Researcher: The target is an MmcQ/YjbR family DNA-binding protein: MITKKEVLDYVNDAYDTKPAYIFKKFPDYCVLKHTSNGKWYGIIMNVPEVKLGINGTAENYVIDLKVQKELVGLLQSKKGIFPAYHMNKEHWISVDLDIYENFKELKGLIDESYDLTS

The starting binder is this nanobody, with residues numbered sequentially along each chain: QVQLVESGGGLVQAGGSLRLSCAASGRNVRLLAMGWFRQAPGKERDIVAAILINIDFTYYADSVKGRFTISRDNAKNTVYLQMNSLKPEDTAVYYCNAVYRDYSTREYGKSWGQGTQVTVSS

Co-folded model of the target and the binder:
Amino acid sequence: MITKKEVLDYVNDAYDTKPAYIFKKFPDYCVLKHTSNGKWYGIIMNVPEVKLGINGTAENYVIDLKVQKELVGLLQSKKGIFPAYHMNKEHWISVDLDIYENFKELKGLIDESYDLTS
Amino acid sequence: QVQLVESGGGLVQAGGSLRLSCAASGRNVRLLAMGWFRQAPGKERDIVAAILINIDFTYYADSVKGRFTISRDNAKNTVYLQMNSLKPEDTAVYYCNAVYRDYSTREYGKSWGQGTQVTVSS
């Protein structure tokens, strides 16, 4: 539903972020970092559904985003939001781009992660 | 920081309804979430319902699903808890809670209201 390209276009327009492809074994994984301090505010990955706790063998694009610690559990109750794959589960969530439908809301989550990591 | 003002508690017969409201105020803040918790005598404070400000999502504890509805004023910064089909076990002090970003301190915070008593008689 939401594409990797749409996310990359947004962060380029909003924050002048260029994706960093730093995972040689996973060439499609990219990191979204602040230009000012180099902190990561997002990671886009192609992840098997089983690793998200979903029935299926397909791979989905997910974005890991930092969120306010008190909201991690509440956010994971929403369809398409999962405990973080890869990143610290106490402070990060995974948003499944193939399941999550509302791009305006996703932009808000991206903006929050950007603010948290500033 | 955010200050919360609750109202709407009281005494009601079982099967009745009450509507709680919580007005949030604060300078240079952005609300992230608001919600209602409750604490009965001798019990811990438990979440009842929550609403995310930037996400179309509401949460309800299993014990209140189908009976309680959390909502937010379109003008924002005020949330409501409509409590229908009230039961004696809903008797508690209800607390409003907010999670927010404070741009003045560049920190995240949370605030609690002083609480409002809800008593459901049989």

Modeller: All structures and binding effects here are computed predictions, with no assay behind them.

Researcher: Explain what L52W, I55V and F57W together do to binding.

Modeller: They greatly impair predicted binding. The binder's original CDR2 residues Leu52, Ile55 and Phe57 cover a target patch that includes Leu74, Leu75, Lys78 and Leu109. Two tryptophans may be too bulky there, but the variant cannot be placed reliably, so the cause is uncertain.

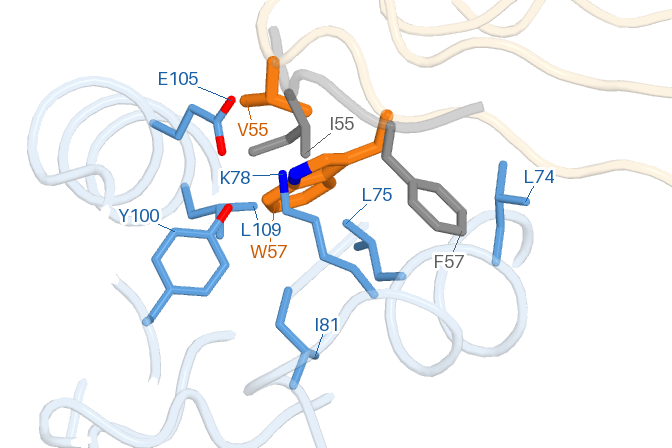
F57W and I55V are overlaid on the earlier pose near target Leu74, Lys78 and Leu109, with old side chains gray, new ones orange and target residues blue. Each close-up shows one of several predicted models, with close polar atoms joined by dashes; the text counts only contacts that most of the models share.

Researcher: True or false: L32T strengthens the starting design's binding.

Modeller: False; predicted binding gets far weaker. In CDR1, Leu32 rests against target Leu71 and Glu112, whereas threonine hydrogen-bonds to target Gln68. Binder Asp56 also loses its backbone hydrogen bonds to target Lys78 and Glu105. The new contacts apparently fail to cover the losses.

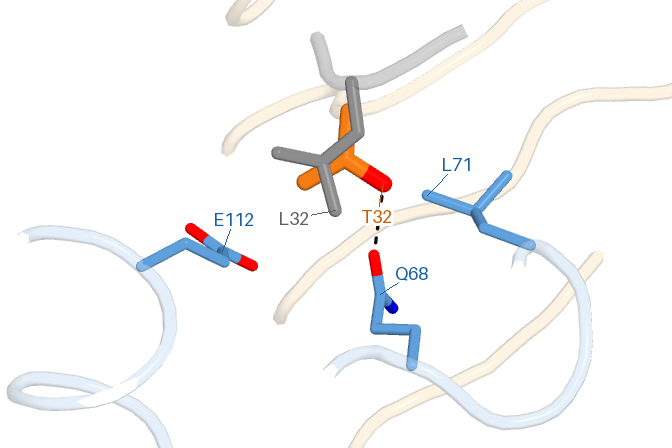
L32T is shown with target Gln68, Leu71 and Glu112.

Researcher: Does the nanobody bind better with F57Y, Y59E and Y108Q?

Modeller: No, it is predicted to be far worse. Binder Phe57 and Tyr59 both lie against target Leu74, while Tyr108 in CDR3 hydrogen-bonds to target Glu112 and Asp115. No dependable pose emerges, perhaps because two aromatic rings vanish and a charge arrives beside a leucine.

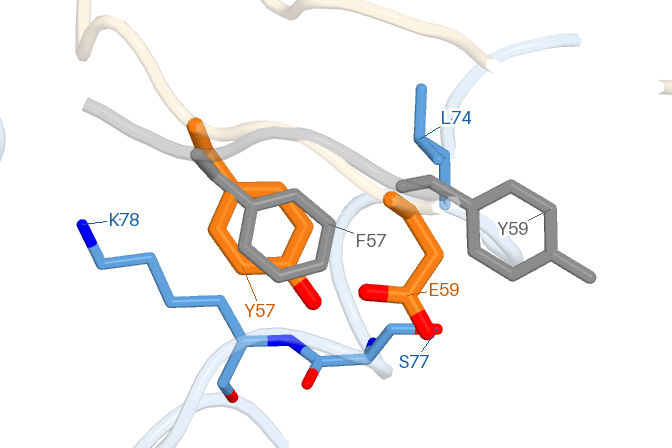
F57Y and Y59E are overlaid on the earlier pose beside target Leu74, Ser77 and Lys78.

Researcher: What's the verdict on R30Y, I55L and Y108M?

Modeller: Unfavourable, with much weaker modelled binding. Tyrosine cannot keep binder Arg30's salt bridge to target Glu112, and methionine lacks Tyr108's hydroxyl. Either loss could matter, as could reshaping Ile55, but there is no trustworthy structure to consult.

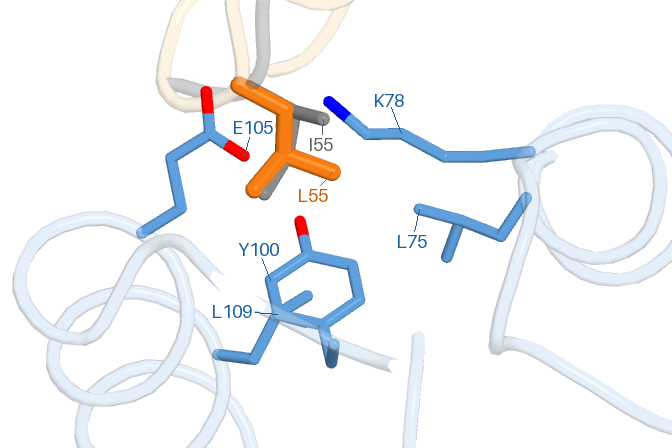
I55L is overlaid on the earlier pose near target Lys78, Glu105 and Leu109.

Researcher: Explain what L32G, N54F and V99S do.

Modeller: They severely impair predicted binding. Binder Leu32 and Val99 both touch target Leu71, while Asn54 only grazes target Glu105. The variant's placement is unresolved, but glycine and serine plausibly strip Leu71 of hydrophobic cover.

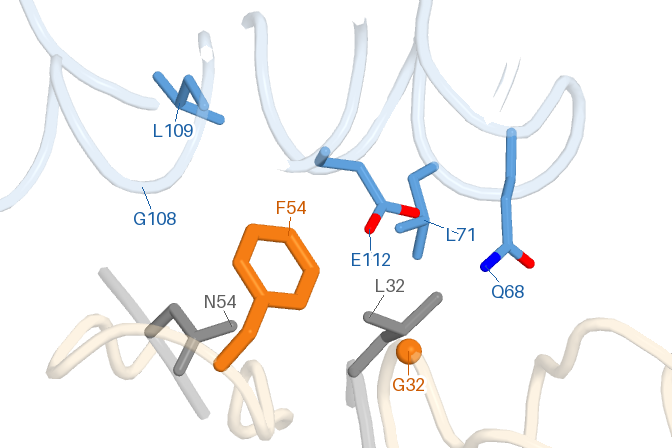
N54F and L32G are shown with target Leu71, Gly108 and Glu112.

Researcher: True or false: combining L32T, F57Y and V99L strengthens binding.

Modeller: True, predicted binding improves, and this becomes the running best. Binder Thr32 hydrogen-bonds to target Gln68, Tyr57 adds hydrogen bonds to target Ser77, and the longer Leu99 reaches target Gln68 and Glu70 as well as Leu71. Binder Ile47 picks up target Leu74, though Asp56 again loses its backbone bonds. Since L32T alone is harmful, one or both of its companions presumably make the difference.

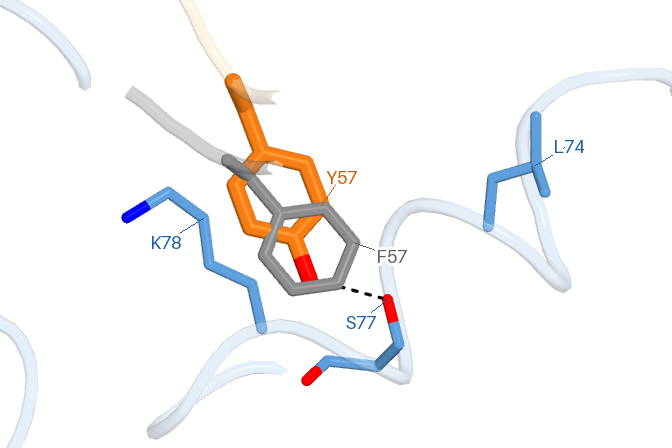
F57Y is shown with target Leu74, Ser77 and Lys78.

Researcher: With those three changes carried forward, does it bind better with Y108N?

Modeller: No, the prediction is worse. The binder's tyrosine spans target Gln68, Glu112, Asp115 and Leu116, hydrogen-bonding to Glu112. Asparagine keeps only Gln68, and seems too short to bridge that surface.

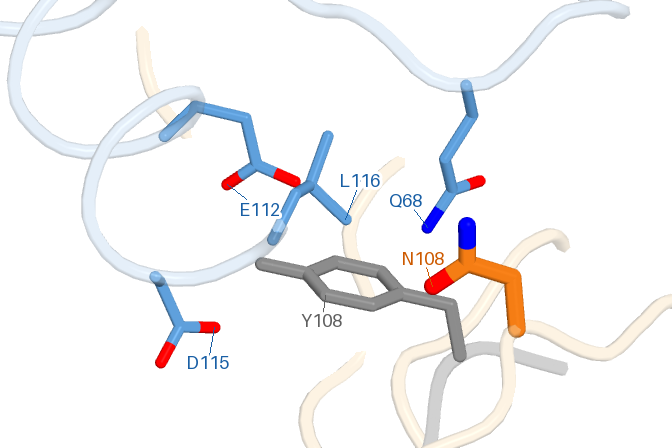
Y108N is shown with target Gln68, Glu112, Asp115 and Leu116.

Researcher: What's the verdict on R30H?

Modeller: Unfavourable, with far weaker binding expected. In the running best, Arg30 forms salt bridges with both target Glu112 and Asp115. Histidine, shorter and mostly uncharged, just brushes Glu112, so the lost charge pairing is the likely cause.

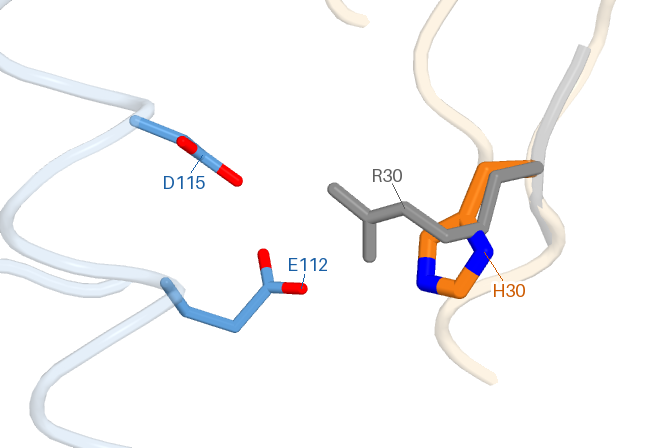
R30H is shown with target Glu112 and Asp115.

Researcher: Explain what R30F does.

Modeller: It sharply impairs computed binding. Phenylalanine finds no lasting contact with the target, and binder Leu99 loses target Gln68. A nonpolar ring appears to offer the two carboxylates nothing in place of arginine's charge.

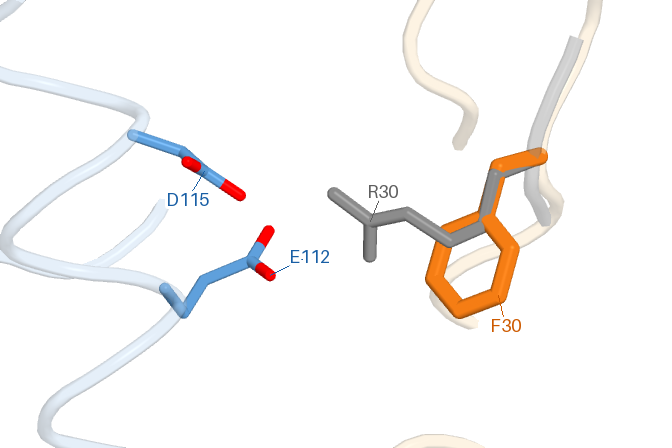
R30F is shown with target Glu112 and Asp115.

Researcher: True or false: L52M strengthens binding.

Modeller: False; modelled binding gets weaker. Methionine keeps target Leu71 and Leu75 and adds Leu74, but its neighbours' contacts shift. Binder Asp56 comes close to the similarly charged target Glu105, Ile55 loses target Lys78, and Tyr57 trades a hydrogen bond to target Ser77 for one to the Leu74 backbone. Those disturbances may outweigh the extra packing.

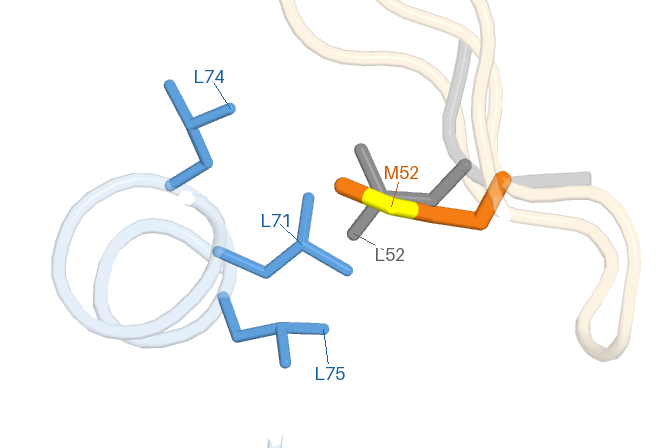
L52M is shown with target Leu71, Leu74 and Leu75.

Researcher: Does it bind better with L99S?

Modeller: No, it is predicted to be much worse. Binder Leu99 sits against target Gln68, Glu70 and Leu71, and with small, polar serine no convincing complex forms. As this is the only change, the leucine's packing looks central to the interface.

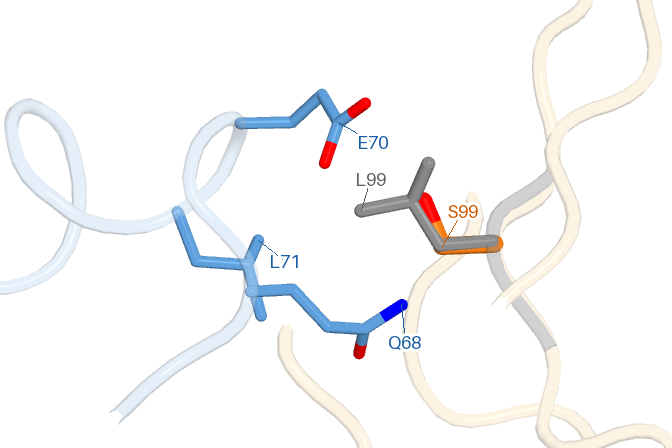
L99S is overlaid on the earlier pose beside target Gln68, Glu70 and Leu71.

Researcher: What's the verdict on A33P, I55V and Y57D?

Modeller: Unfavourable, with a large predicted loss of binding. Aspartate removes the ring lying against target Lys78, valine shortens a side chain touching target Leu109, and proline may distort CDR1 near target Leu71. The pose is uncertain, and no single change can be blamed.

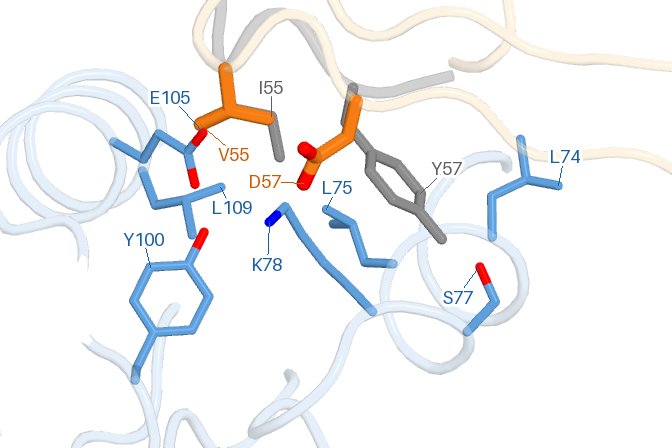
I55V and Y57D are overlaid on the earlier pose near target Ser77, Lys78 and Leu109.

Researcher: Explain what R30Y, N54K and Y59F do.

Modeller: They greatly impair expected binding. Binder Tyr30 offers target Glu112 a hydrogen bond in place of arginine's salt bridges, and Lys54 loses asparagine's hydrogen bond to the same glutamate. Phe59 keeps tyrosine's contacts with target Leu74 and Ser77. Given the single changes at position 30, losing arginine is the leading suspect, though the others may contribute.

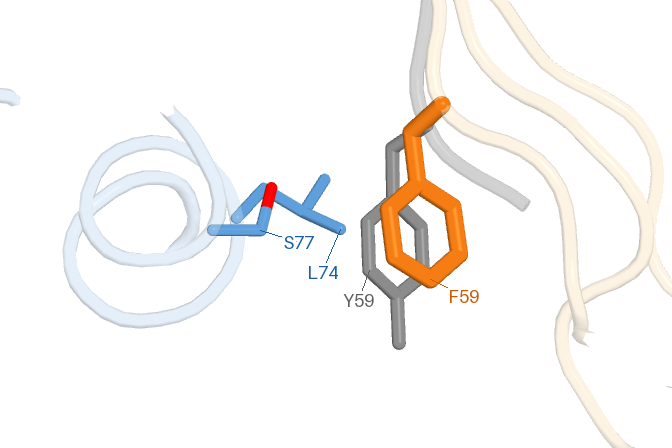
Y59F is shown with target Leu74 and Ser77.

Researcher: True or false: N54Y strengthens binding.

Modeller: False; predicted binding is essentially unchanged. Tyrosine gives up the hydrogen bond to target Glu112 and instead lies across target Leu71, Gly108, Leu109 and Glu112. The exchange seems roughly even, and the running best keeps Asn54.

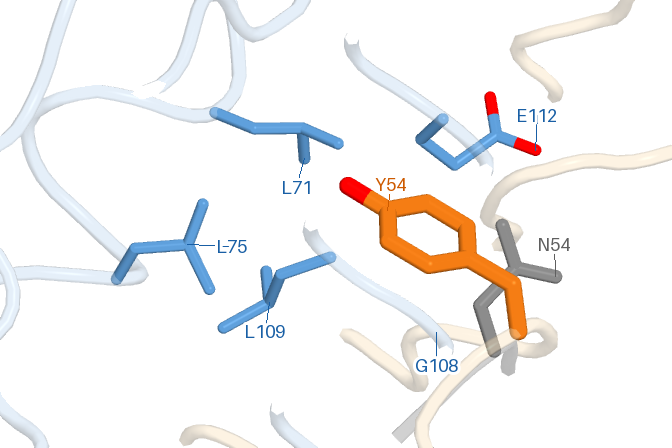
N54Y is shown with target Leu71, Gly108, Leu109 and Glu112.

Researcher: Does it bind better with T32V, L99K and Y108I?

Modeller: No, computed binding is far worse. The binder loses the hydroxyls that bond to target Gln68 and Glu112, and gains a charge where leucine meets target Leu71. Each could hurt, but the new contacts cannot be reliably modelled.

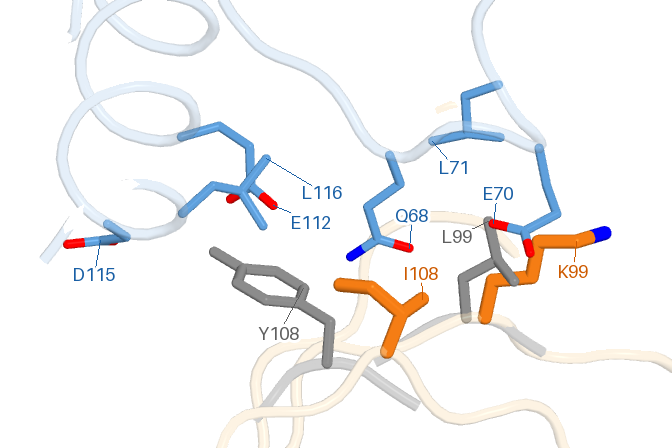
Y108I and L99K are shown with target Gln68, Glu70, Leu71 and Glu112.

Researcher: What's the verdict on L52I?

Modeller: Favourable: predicted binding improves, and Ile52 joins the running best. It touches the same target residues as leucine, Leu71 and Leu75, while binder Asn54 now hydrogen-bonds to the backbone of target Gly108. Branching closer to the backbone may settle CDR2 more snugly, though position 52's own contacts don't explain the gain.

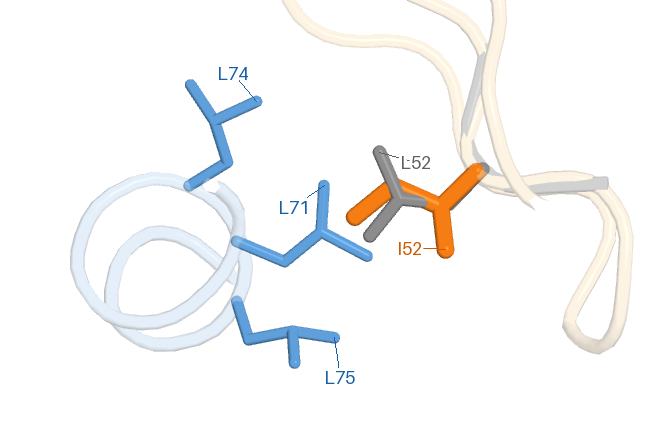
L52I is shown with target Leu71, Leu74 and Leu75.

Researcher: Explain what I52L, N54E and L99F do to that design.

Modeller: They heavily impair modelled binding. Besides undoing the previous gain, they put an acid near target Glu112 and a rigid ring where Leu99 meets target Leu71. Repulsion and crowding are both plausible, but no credible pose is available to show either.

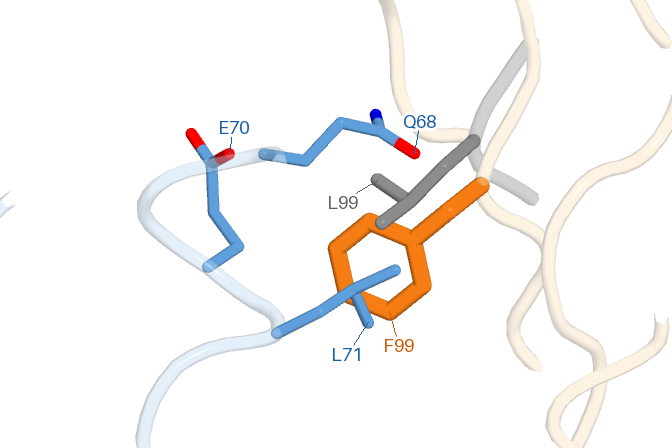
L99F is overlaid on the earlier pose beside target Gln68, Glu70 and Leu71.

Researcher: True or false: T32I strengthens binding.

Modeller: False; predicted binding gets weaker. Isoleucine touches target Glu112 but cannot make threonine's hydrogen bond to target Gln68, and binder Ala33 loses target Leu71. The small polar residue seems to suit this background, even though leucine does better in the starting one.

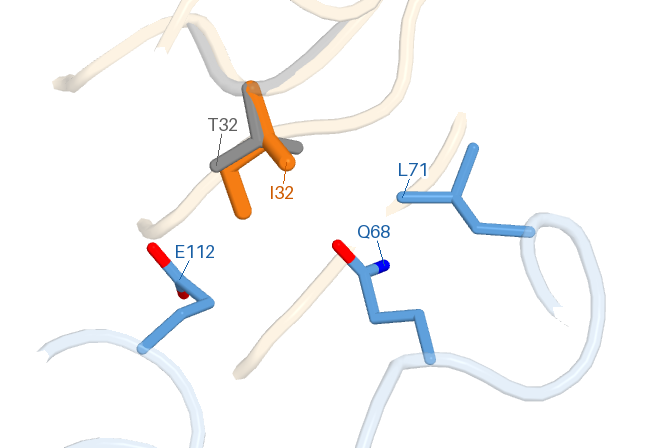
T32I is shown with target Gln68, Leu71 and Glu112.

Researcher: Which design is best overall?

Modeller: The one carrying L32T, L52I, F57Y and V99L. Its interface is modelled with confidence, and it is predicted to bind far better than the start: QVQLVESGGGLVQAGGSLRLSCAASGRNVRLTAMGWFRQAPGKERDIVAAIIINIDYTYYADSVKGRFTISRDNAKNTVYLQMNSLKPEDTAVYYCNALYRDYSTREYGKSWGQGTQVTVSS

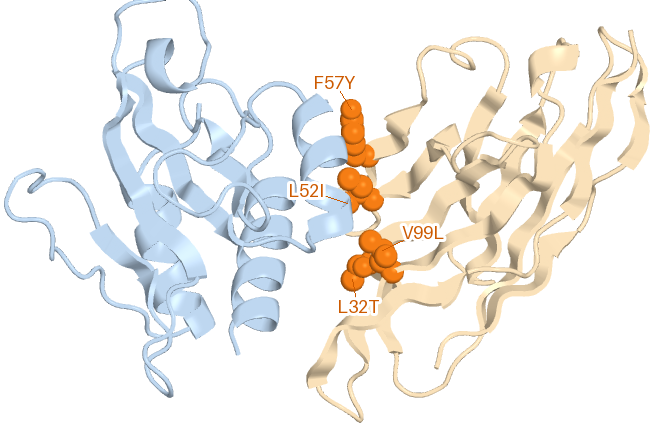
The whole final complex has the target in pale blue and the binder in pale orange, with side chains that differ from the start as orange spheres.

Researcher: What does this target want from a binder?

Modeller: The predictions favour hydrophobic cover for target Leu71, Leu74 and Leu75, supplied by binder Ile52 and Leu99 with Ala33, Ile47 and Tyr59. Shape matters: at 52, isoleucine beats leucine, which beats methionine despite methionine's additional contact.

At the target's acidic Glu112 and Asp115, they favour a long, positive side chain at binder position 30 and a large, hydrogen-bonding aromatic at 108. Binder Thr32 and Tyr57 add hydrogen bonds to target Gln68 and Ser77, though their introduction is favoured only as a set with Leu99. Position 54 accepts asparagine or tyrosine.

The predictions argue against replacing Arg30 with a ring, shrinking Leu99 or Tyr108 to small polar residues, and assuming that a change behaves the same way whatever its neighbours.